Side-chain substitutions in a nanobody against a Streptomyces peptidase inhibitor

The target was a peptidase inhibitor family I36 protein from Streptomyces.

Target sequence: MASPENARPRWKTRLAPLGVAAAAVLSMTGAQPAAADTQGSTCPYPYVCFYNSLDYYGTYFQRYRDVTSTYQSVPARSGYLTVVNTRNDDVAYVRYIFNGQTQVQCMRPGTSFGVTNGRATGIRISSSSTC

Starting nanobody, numbered sequentially along the chain: EVQLLESGGGLVQPGGSLRLSCAASGFTLSYYLMSWVRQAPGKGPEWVSGIIGKGGDKYYADSVKGRFTISRDNSKNTLYLQMNSLRAEDTAVYYCAKDDYEDGTIFFYNYRGQGTLVTVSS

Modelled complex:
């Protein structure tokens, strides 16, 4: 980050290296709440923003803020996909195609993820704070 | 303990070249997305380039493509950015950043070093 600072300073408790246990586990241990908010992203709170780029400091092509019970459509873009969830208490379910397969990423509040070659198809923001 | 230590910045004239280094410790950099991010005075950050995983696939922002080359030396656990044909708009603090990568998926944690200043000025 970023940007050195912005938004919200947070803290993290660094756990020892359990590491490898699972990459998914690492992503979930947003126990590094620290700069876990993606400082310097251009995505404004309280949106979930979609980028056709690995550069989430650039221009997003779509953003969403409504909690819905069904998926909202995402305009088709292929290639790099980055998604930023700026919400404090809501998870976002992002549906996308990767290697011809439909995938769903549950994004915890305040997190971001990217895919090197993917196409988002849907987004559903839930009022739940846990995946 | 994870550490990233950037170096190699300095003052250079337009058209010149610099090579930035980022010494990594506490992790094996070839398992991750390693990126260069820069921030010009008074501006927000800008992603510049990245290199991902064992295969070492490289990615560049359009603004630097053809002029900058990202590379790494896994035996020294060091990331590099070769910057050629420098322009005034390349003036910025350059940061080395580490993000998790697994099977095409990137998890951004915004972890980066202290930065190294590059100034391009006549």
């Amino acid at each position: 980050m970023a940007s050195p600072e912005n938004a919200r300073p947070r803290w993290k408790t660094r756990l020892a290296p359990l590491g490898v246990a699972a990459a998914a586990v690492l992503s979930m241990t947003g126990a590094q709440p620290a700069a876990a908010d993606t400082q310097g992203s251009t995505c404004p709170y309280p949106y979930v923003c979609f980028y056709n780029s690995l550069d989430y400091y650039g221009t997003y092509f779509q953003r969403y803020r409504d909690v819905t019970s069904t998926y909202q459509s995402v305009p088709a873009r292929s290639g790099y996909l980055t998604v930023v969830n700026t919400r404090n208490d809501d998870v976002a379910y992002v549906r996308y195609i990767f290697n011809g397969q439909t995938q769903v990423q549950c994004m915890r509040p305040g997190t971001s993820f990217g895919v090197t070659n993917g196409r988002a198809t849907g987004i559903r923001i839930s009022s739940s704070s846990t995946c | 303990e994870v550490q990233l230590l950037e170096s190699g910045g300095g003052l250079v004239q337009p058209g010149g070249s610099l090579r930035l280094s980022c010494a990594a410790s506490g992790f094996t950099l070839s398992y991750y997305l390693m990126s260069w991010v820069r921030q010009a005075p008074g501006k927000g950050p800008e992603w510049v380039s990245g290199i991902i995983g064992k295969g070492g696939d490289k990615y560049y922002a359009d603004s630097v493509k053809g002029r900058f080359t990202i590379s790494r030396d896994n035996s020294k656990n060091t990331l590099y950015l070769q910057m050629n044909s420098l322009r005034a708009e390349d003036t910025a603090v350059y940061y080395c950043a580490k993000d998790d990568y697994e099977d095409g998926t990137i998890f951004f944690y915004n972890y980066r070093g202290q930065g190294t200043l590059v100034t391009v000025s006549s």

All structures and outcomes described here were computed with a structural model and, though plausible, have not been verified by experiment.

The first variant changed the binder's tyrosine 59 to threonine, in CDR2, where the ring lay against target Leu54 and Tyr80. Predicted affinity fell sharply. The model could not place this variant reliably, so no new contacts were available to explain the result.

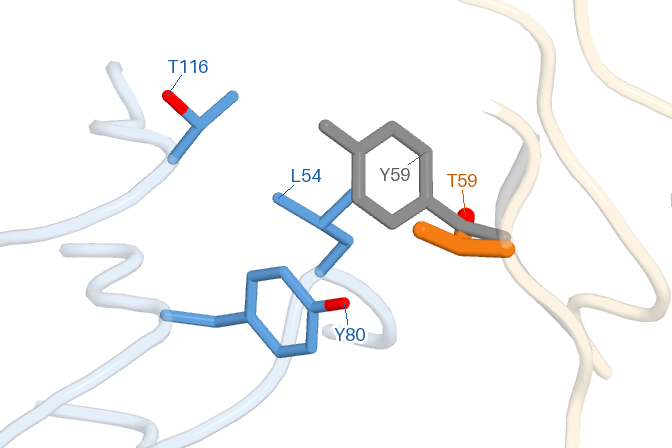
Tyrosine 59 (gray) to threonine (orange), overlaid on the earlier pose, with target Leu54, Tyr80 and Thr116 in blue. The close-ups each come from a single predicted structure, whose polar contacts are dashed; the description keeps to bonds found in a majority of the models.

In CDR3, isoleucine 106 was changed to threonine. The isoleucine rested on target Leu54 and Gly114, and its backbone was hydrogen-bonded to that of Gly114. The modelled interaction became much weaker, and no dependable pose emerged. Threonine keeps the branched shape but is smaller and polar, which probably made it a poor partner for the target's leucine.

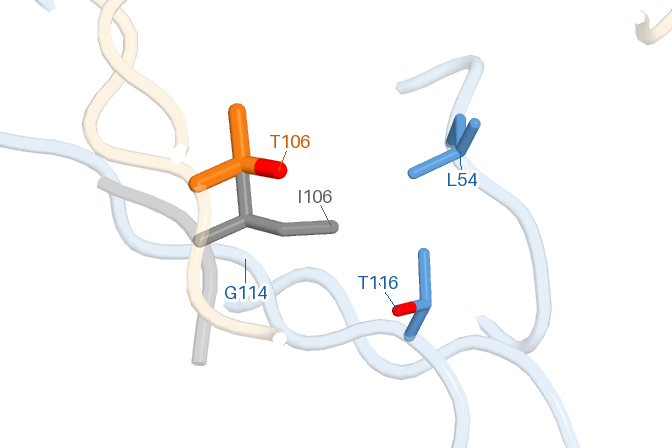
Isoleucine 106 to threonine, with target Leu54, Gly114 and Thr116.

Phenylalanine 108 to tryptophan enlarged a CDR3 ring that sat among target Tyr56, Thr82, Ser112 and Phe113, at a residue that also shared a backbone hydrogen bond with Ser112. This was predicted to diminish binding greatly. The variant's placement was uncertain, but the larger indole may not have fitted the space.

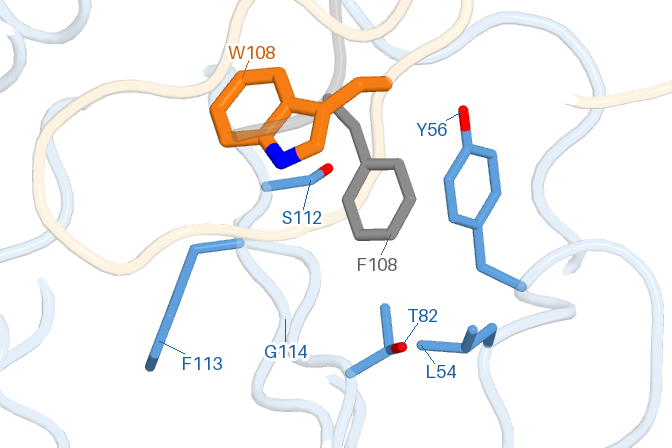
Phenylalanine 108 to tryptophan, overlaid on the earlier pose, with target Tyr56, Thr82, Ser112 and Phe113.

Tyrosine 101, a CDR3 residue that only grazed target Thr116, was changed to arginine. Predicted affinity decreased steeply, with no well-defined complex. So light a contact hardly explains the loss, although the ring may have helped to shape the binder's loop.

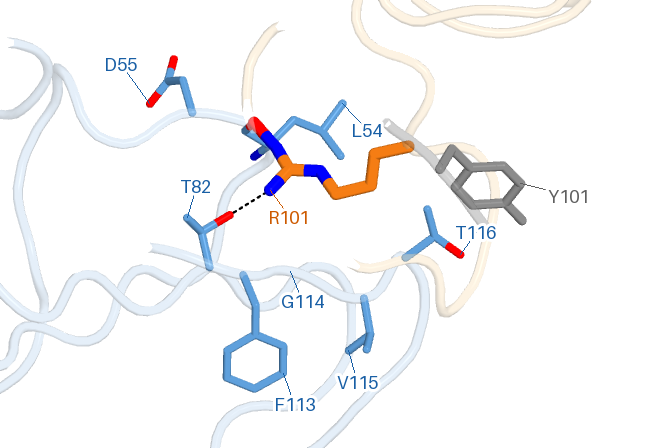
Tyrosine 101 to arginine, with target Leu54, Asp55 and Thr116 among the residues shown.

Aspartate 103 to tryptophan replaced a small acidic CDR3 residue that brushed target Phe98. The modelled interaction got weaker. Without a trustworthy pose, there was no evidence that the two aromatic rings met, and the cause remained unclear.

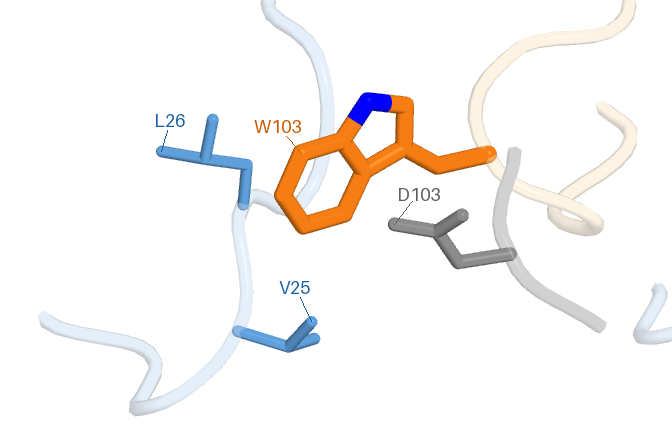
Aspartate 103 to tryptophan, with target Val25 and Leu26.

The next variant changed phenylalanine 107 to leucine, removing a CDR3 ring that leaned on target Phe113. Predicted affinity was essentially unchanged, and the substitution was not kept. The leucine made only glancing contact with target Gln105, Ser112 and Phe113, but the pose shifted, bringing binder Ile52 against target Thr116 and binder Phe108 against target Gly114. These gains may have offset the looser packing.

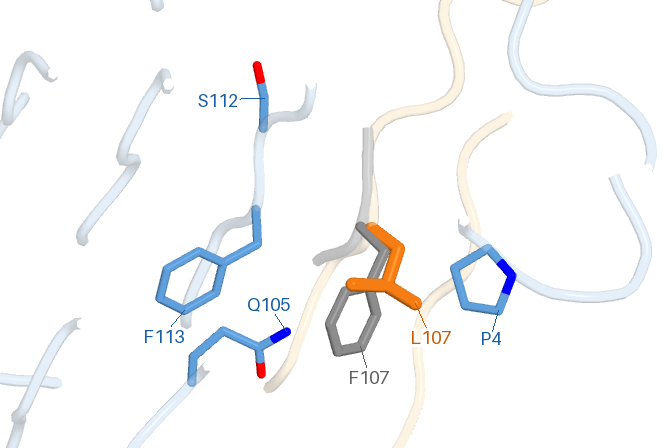
Phenylalanine 107 to leucine, with the earlier binder overlaid on the new pose, beside target Gln105, Ser112 and Phe113.

Tyrosine 101 to asparagine put a short amide in place of the ring that skimmed target Thr116. Predicted affinity fell far below that of the starting design, and the binder had no settled position. Since arginine had fared similarly, loss of the tyrosine seemed a likelier cause than the charge or length of its replacement.

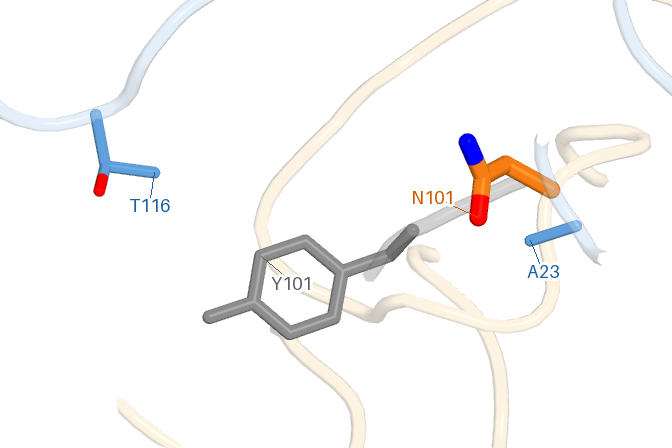
Tyrosine 101 to asparagine, overlaid on the earlier pose, with target Ala23 and Thr116.

Tyrosine 111 to phenylalanine removed the hydroxyl from a CDR3 residue with no persistent contact to the target. The modelled interaction stayed about as strong, and the starting sequence remained the best design so far. The phenylalanine did not engage the target either, which probably explains the indifference, though a shift in pose set binder Phe108 against target Gly114.

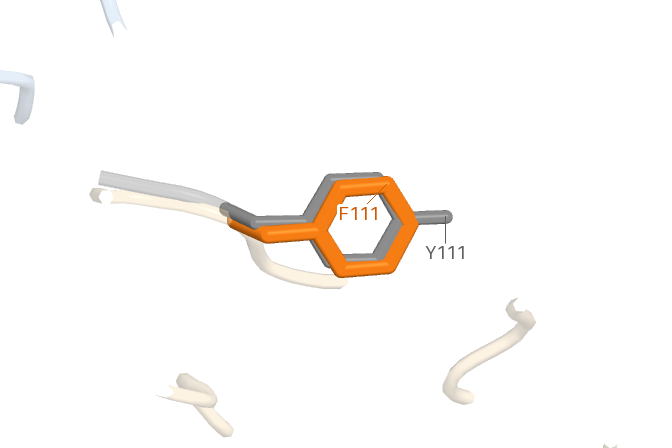
Tyrosine 111 to phenylalanine, with no target residue near enough to be drawn.

Asparagine 110 of CDR3, in faint contact with target Ala35, Asp37, Gln39, Tyr56 and Tyr57, was changed to leucine. A large decrease in predicted affinity followed, and the pose was unresolved. Leucine is similar in size but has no side-chain hydrogen-bonding group, which may have mattered in these partly polar surroundings.

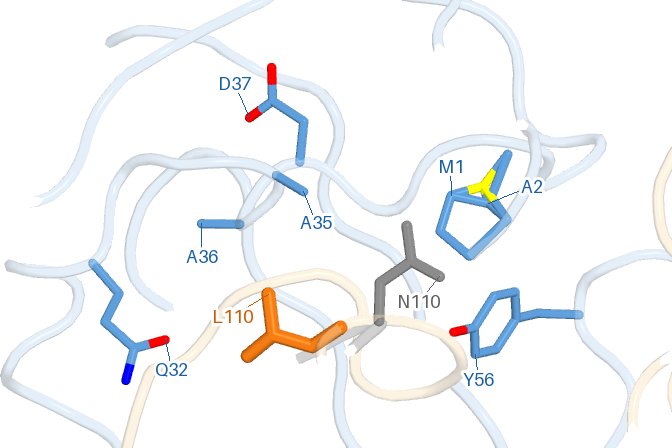
Asparagine 110 to leucine, overlaid on the earlier pose, with target Ala35, Asp37 and Tyr56.

Phenylalanine 108 to threonine put a small polar side chain where the ring had met target Tyr56, Thr82, Ser112 and Phe113. The modelled interaction got far weaker, with no credible arrangement of the two proteins. Taken with the tryptophan variant, this suggested a site closely matched to a phenyl ring, which threonine could not fill.

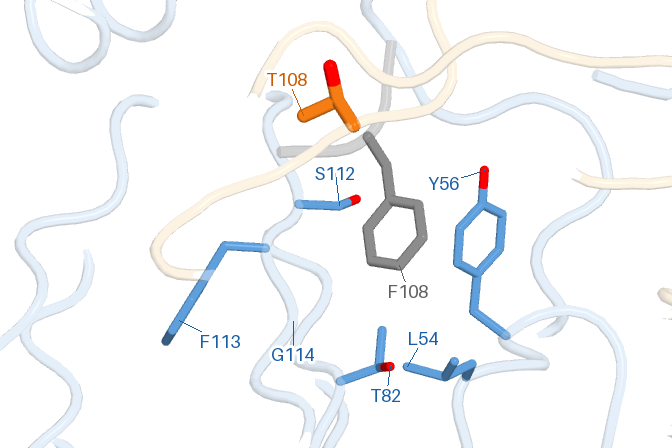
Phenylalanine 108 to threonine, overlaid on the earlier pose, with target Tyr56, Thr82, Ser112 and Phe113.

Asparagine 110 to aspartate kept the shape but added a negative charge to a residue whose light contacts included target Asp37 and Tyr57. The substitution was predicted to diminish binding severely, and the model gave no reliable complex. Repulsion from Asp37 was one possible cause, and loss of the amide's hydrogen-bond donor would account for the leucine result as well.

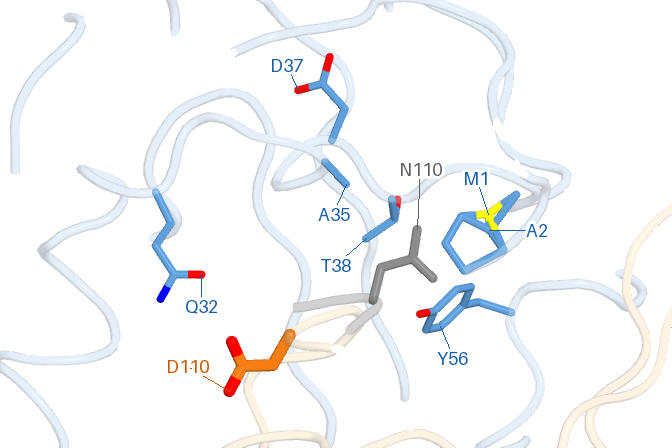
Asparagine 110 to aspartate, overlaid on the earlier pose, with target Ala35, Asp37 and Tyr56.

Asparagine 110 to methionine offered the same loosely touched target residues a flexible, uncharged side chain. Predicted affinity again fell a long way, leaving the pose in doubt. Charge could not explain this loss, which strengthened the inference that a hydrogen-bond donor was useful here.

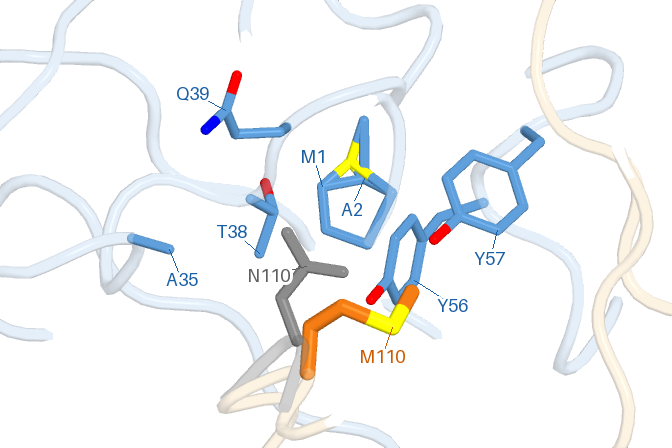
Asparagine 110 to methionine, overlaid on the earlier pose, with target Gln39, Tyr56 and Tyr57.

Isoleucine 106 to glutamate introduced a charge at the residue that covered target Leu54 and paired with the backbone of target Gly114. The modelled interaction weakened greatly, and the binder could not be positioned with confidence. Removing water from a carboxylate is costly, and this nonpolar patch probably offered nothing in return.

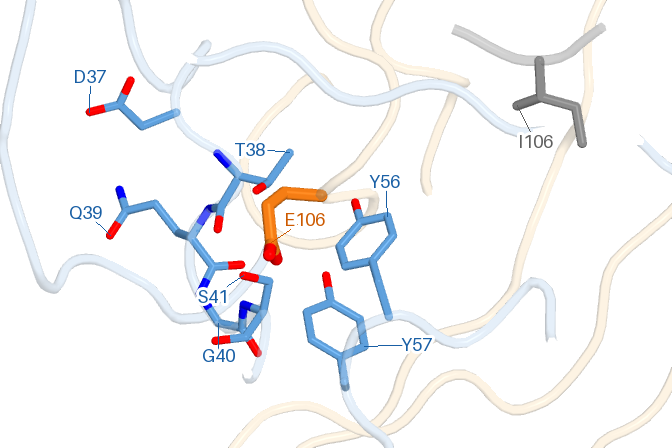
Isoleucine 106 to glutamate, overlaid on the earlier pose, with target Asp37, Gln39, Tyr56 and Tyr57.

Threonine 105, a CDR3 residue just within reach of target Phe113 and Gly114, was changed to leucine. Predicted affinity rose, and this variant became the best design so far. The leucine packed against target Phe113, probably because its longer hydrocarbon side chain could cover more of the ring. As the pose shifted, binder Phe108 gained contact with target Gly114, while Pro45 in the binder's framework lost contact with target Gly40.

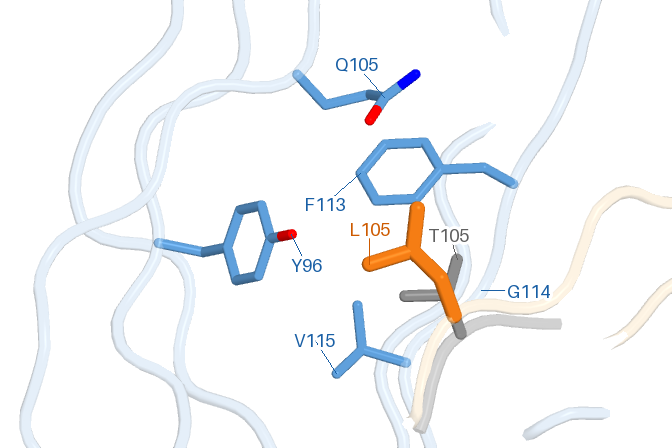
Threonine 105 to leucine, with target Tyr96, Phe113, Gly114 and Val115.

With binder Leu105 carried forward, isoleucine 106 was changed to leucine at the contact with target Leu54 and Gly114. Predicted affinity decreased sharply, and no convincing pose was found. The two side chains are isomers and similarly hydrophobic, so shape probably mattered. Isoleucine's branch next to the backbone also favors the extended conformation used in strand pairing.

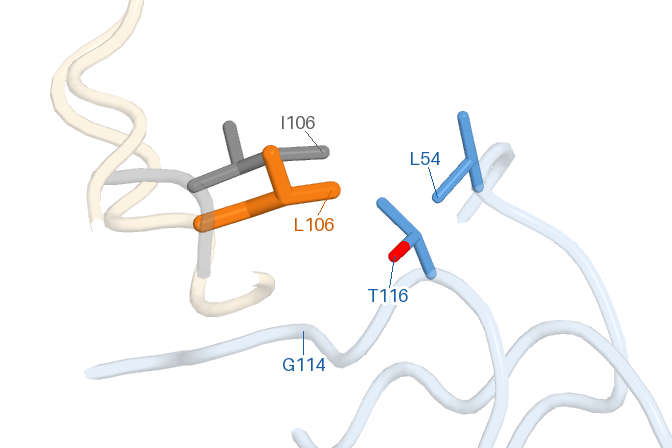
Isoleucine 106 to leucine, with target Leu54, Gly114 and Thr116.

Asparagine 110, which in the best design so far formed a hydrogen bond to target Tyr57, was changed to tryptophan. The modelled interaction became weaker, and asparagine was retained. In a shifted pose, the indole lay against target Gln39, Tyr56 and Tyr57, and the residue hydrogen-bonded to Tyr56. The added contacts did not explain the loss, though the bulk may have drawn the binder out of a better alignment.

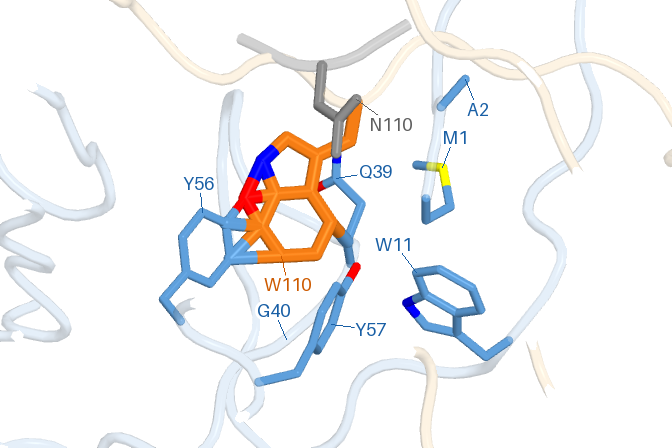
Asparagine 110 to tryptophan, with target Gln39, Tyr56 and Tyr57.

Tyrosine 59 to threonine was then made in the design carrying Leu105, where the tyrosine rested on target Tyr80 and Thr116. It was predicted to boost binding greatly and was carried forward. The threonine kept the contact with Tyr80, and the binder shifted so that its Leu33 met target Leu54 and its Ile52 met target Tyr80 and Thr116. The smaller side chain may have let CDR1 and CDR2 settle closer. The same substitution had been strongly unfavorable in the starting design, which differed only at position 105, so its benefit apparently depended on that leucine.

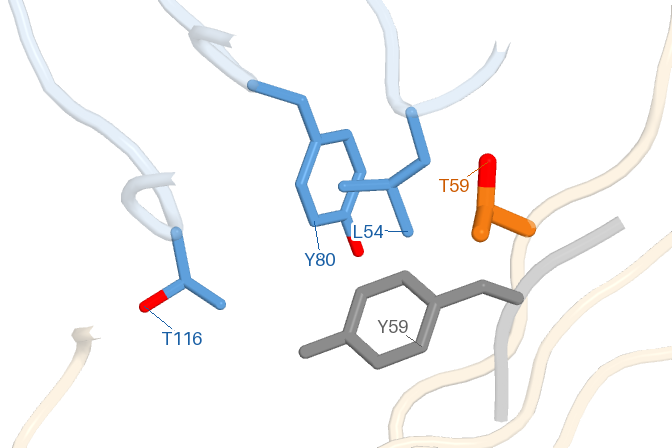
Tyrosine 59 to threonine, with target Leu54, Tyr80 and Thr116.

Tyrosine 109 to asparagine replaced a CDR3 ring in marginal contact with target Arg8. Predicted affinity increased over the best design so far, and the substitution was kept. The pose shifted, but the asparagine made no lasting contact with the target, so the contacts left this gain unexplained.

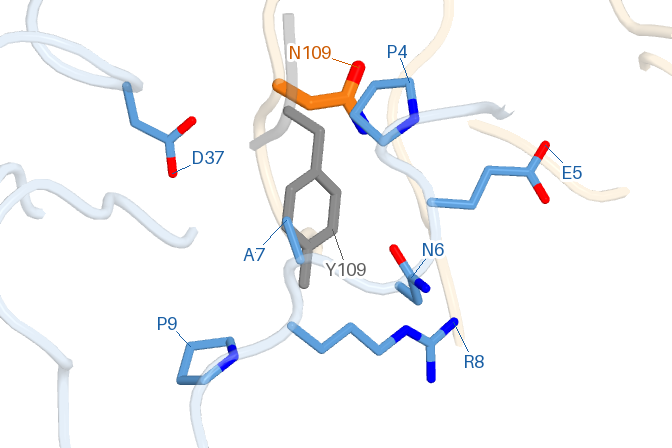
Tyrosine 109 to asparagine, with target Arg8, Pro9 and Asp37 among the residues shown.

The best design overall combined threonine 105 to leucine, tyrosine 59 to threonine and tyrosine 109 to asparagine. Its predicted affinity was far higher than that of the starting design, and its interface was modelled with confidence.

Final sequence: EVQLLESGGGLVQPGGSLRLSCAASGFTLSYYLMSWVRQAPGKGPEWVSGIIGKGGDKTYADSVKGRFTISRDNSKNTLYLQMNSLRAEDTAVYYCAKDDYEDGLIFFNNYRGQGTLVTVSS

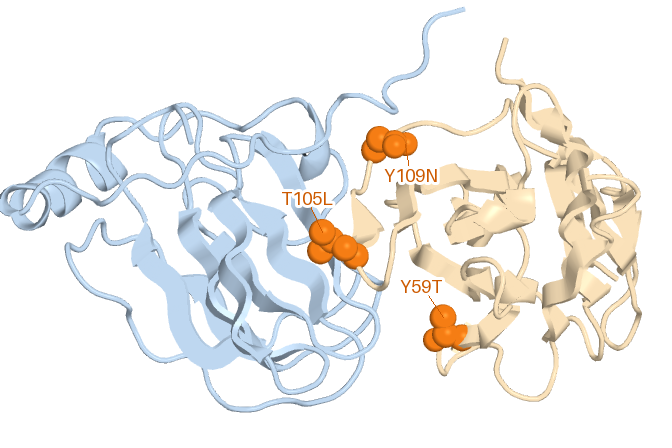
The whole final complex, with the target pale blue, the binder pale orange and the side chains that differ from the start as orange spheres.

For this target, the predictions favored a CDR3 running alongside target residues 112 to 116, with backbone hydrogen bonds from binder Gly104, Ile106 and Phe108 to target Thr116, Gly114 and Ser112, respectively. Position 106 called for isoleucine against target Leu54, and position 108 for phenylalanine among target Tyr56, Thr82, Ser112 and Phe113. Hydrophobic side chains suited the positions facing target Phe113, with leucine preferred to threonine at 105 and either phenylalanine or leucine accepted at 107.

Outside CDR3, binder framework residues Val37, Pro45 and Trp47 gathered around target Tyr57, while binder Leu33 met target Leu54 and binder Ile52 and Thr59 met target Tyr80. The small threonine at 59 was favored only once Leu105 was present. The predictions also preferred tyrosine at 101 and asparagine at 109 and 110, so sparse contact did not mean that a position was free to vary. They argued against polar, charged or differently branched residues at 106, a larger ring or a small polar residue at 108, tryptophan at 103, and nonpolar, acidic or bulky replacements at 110.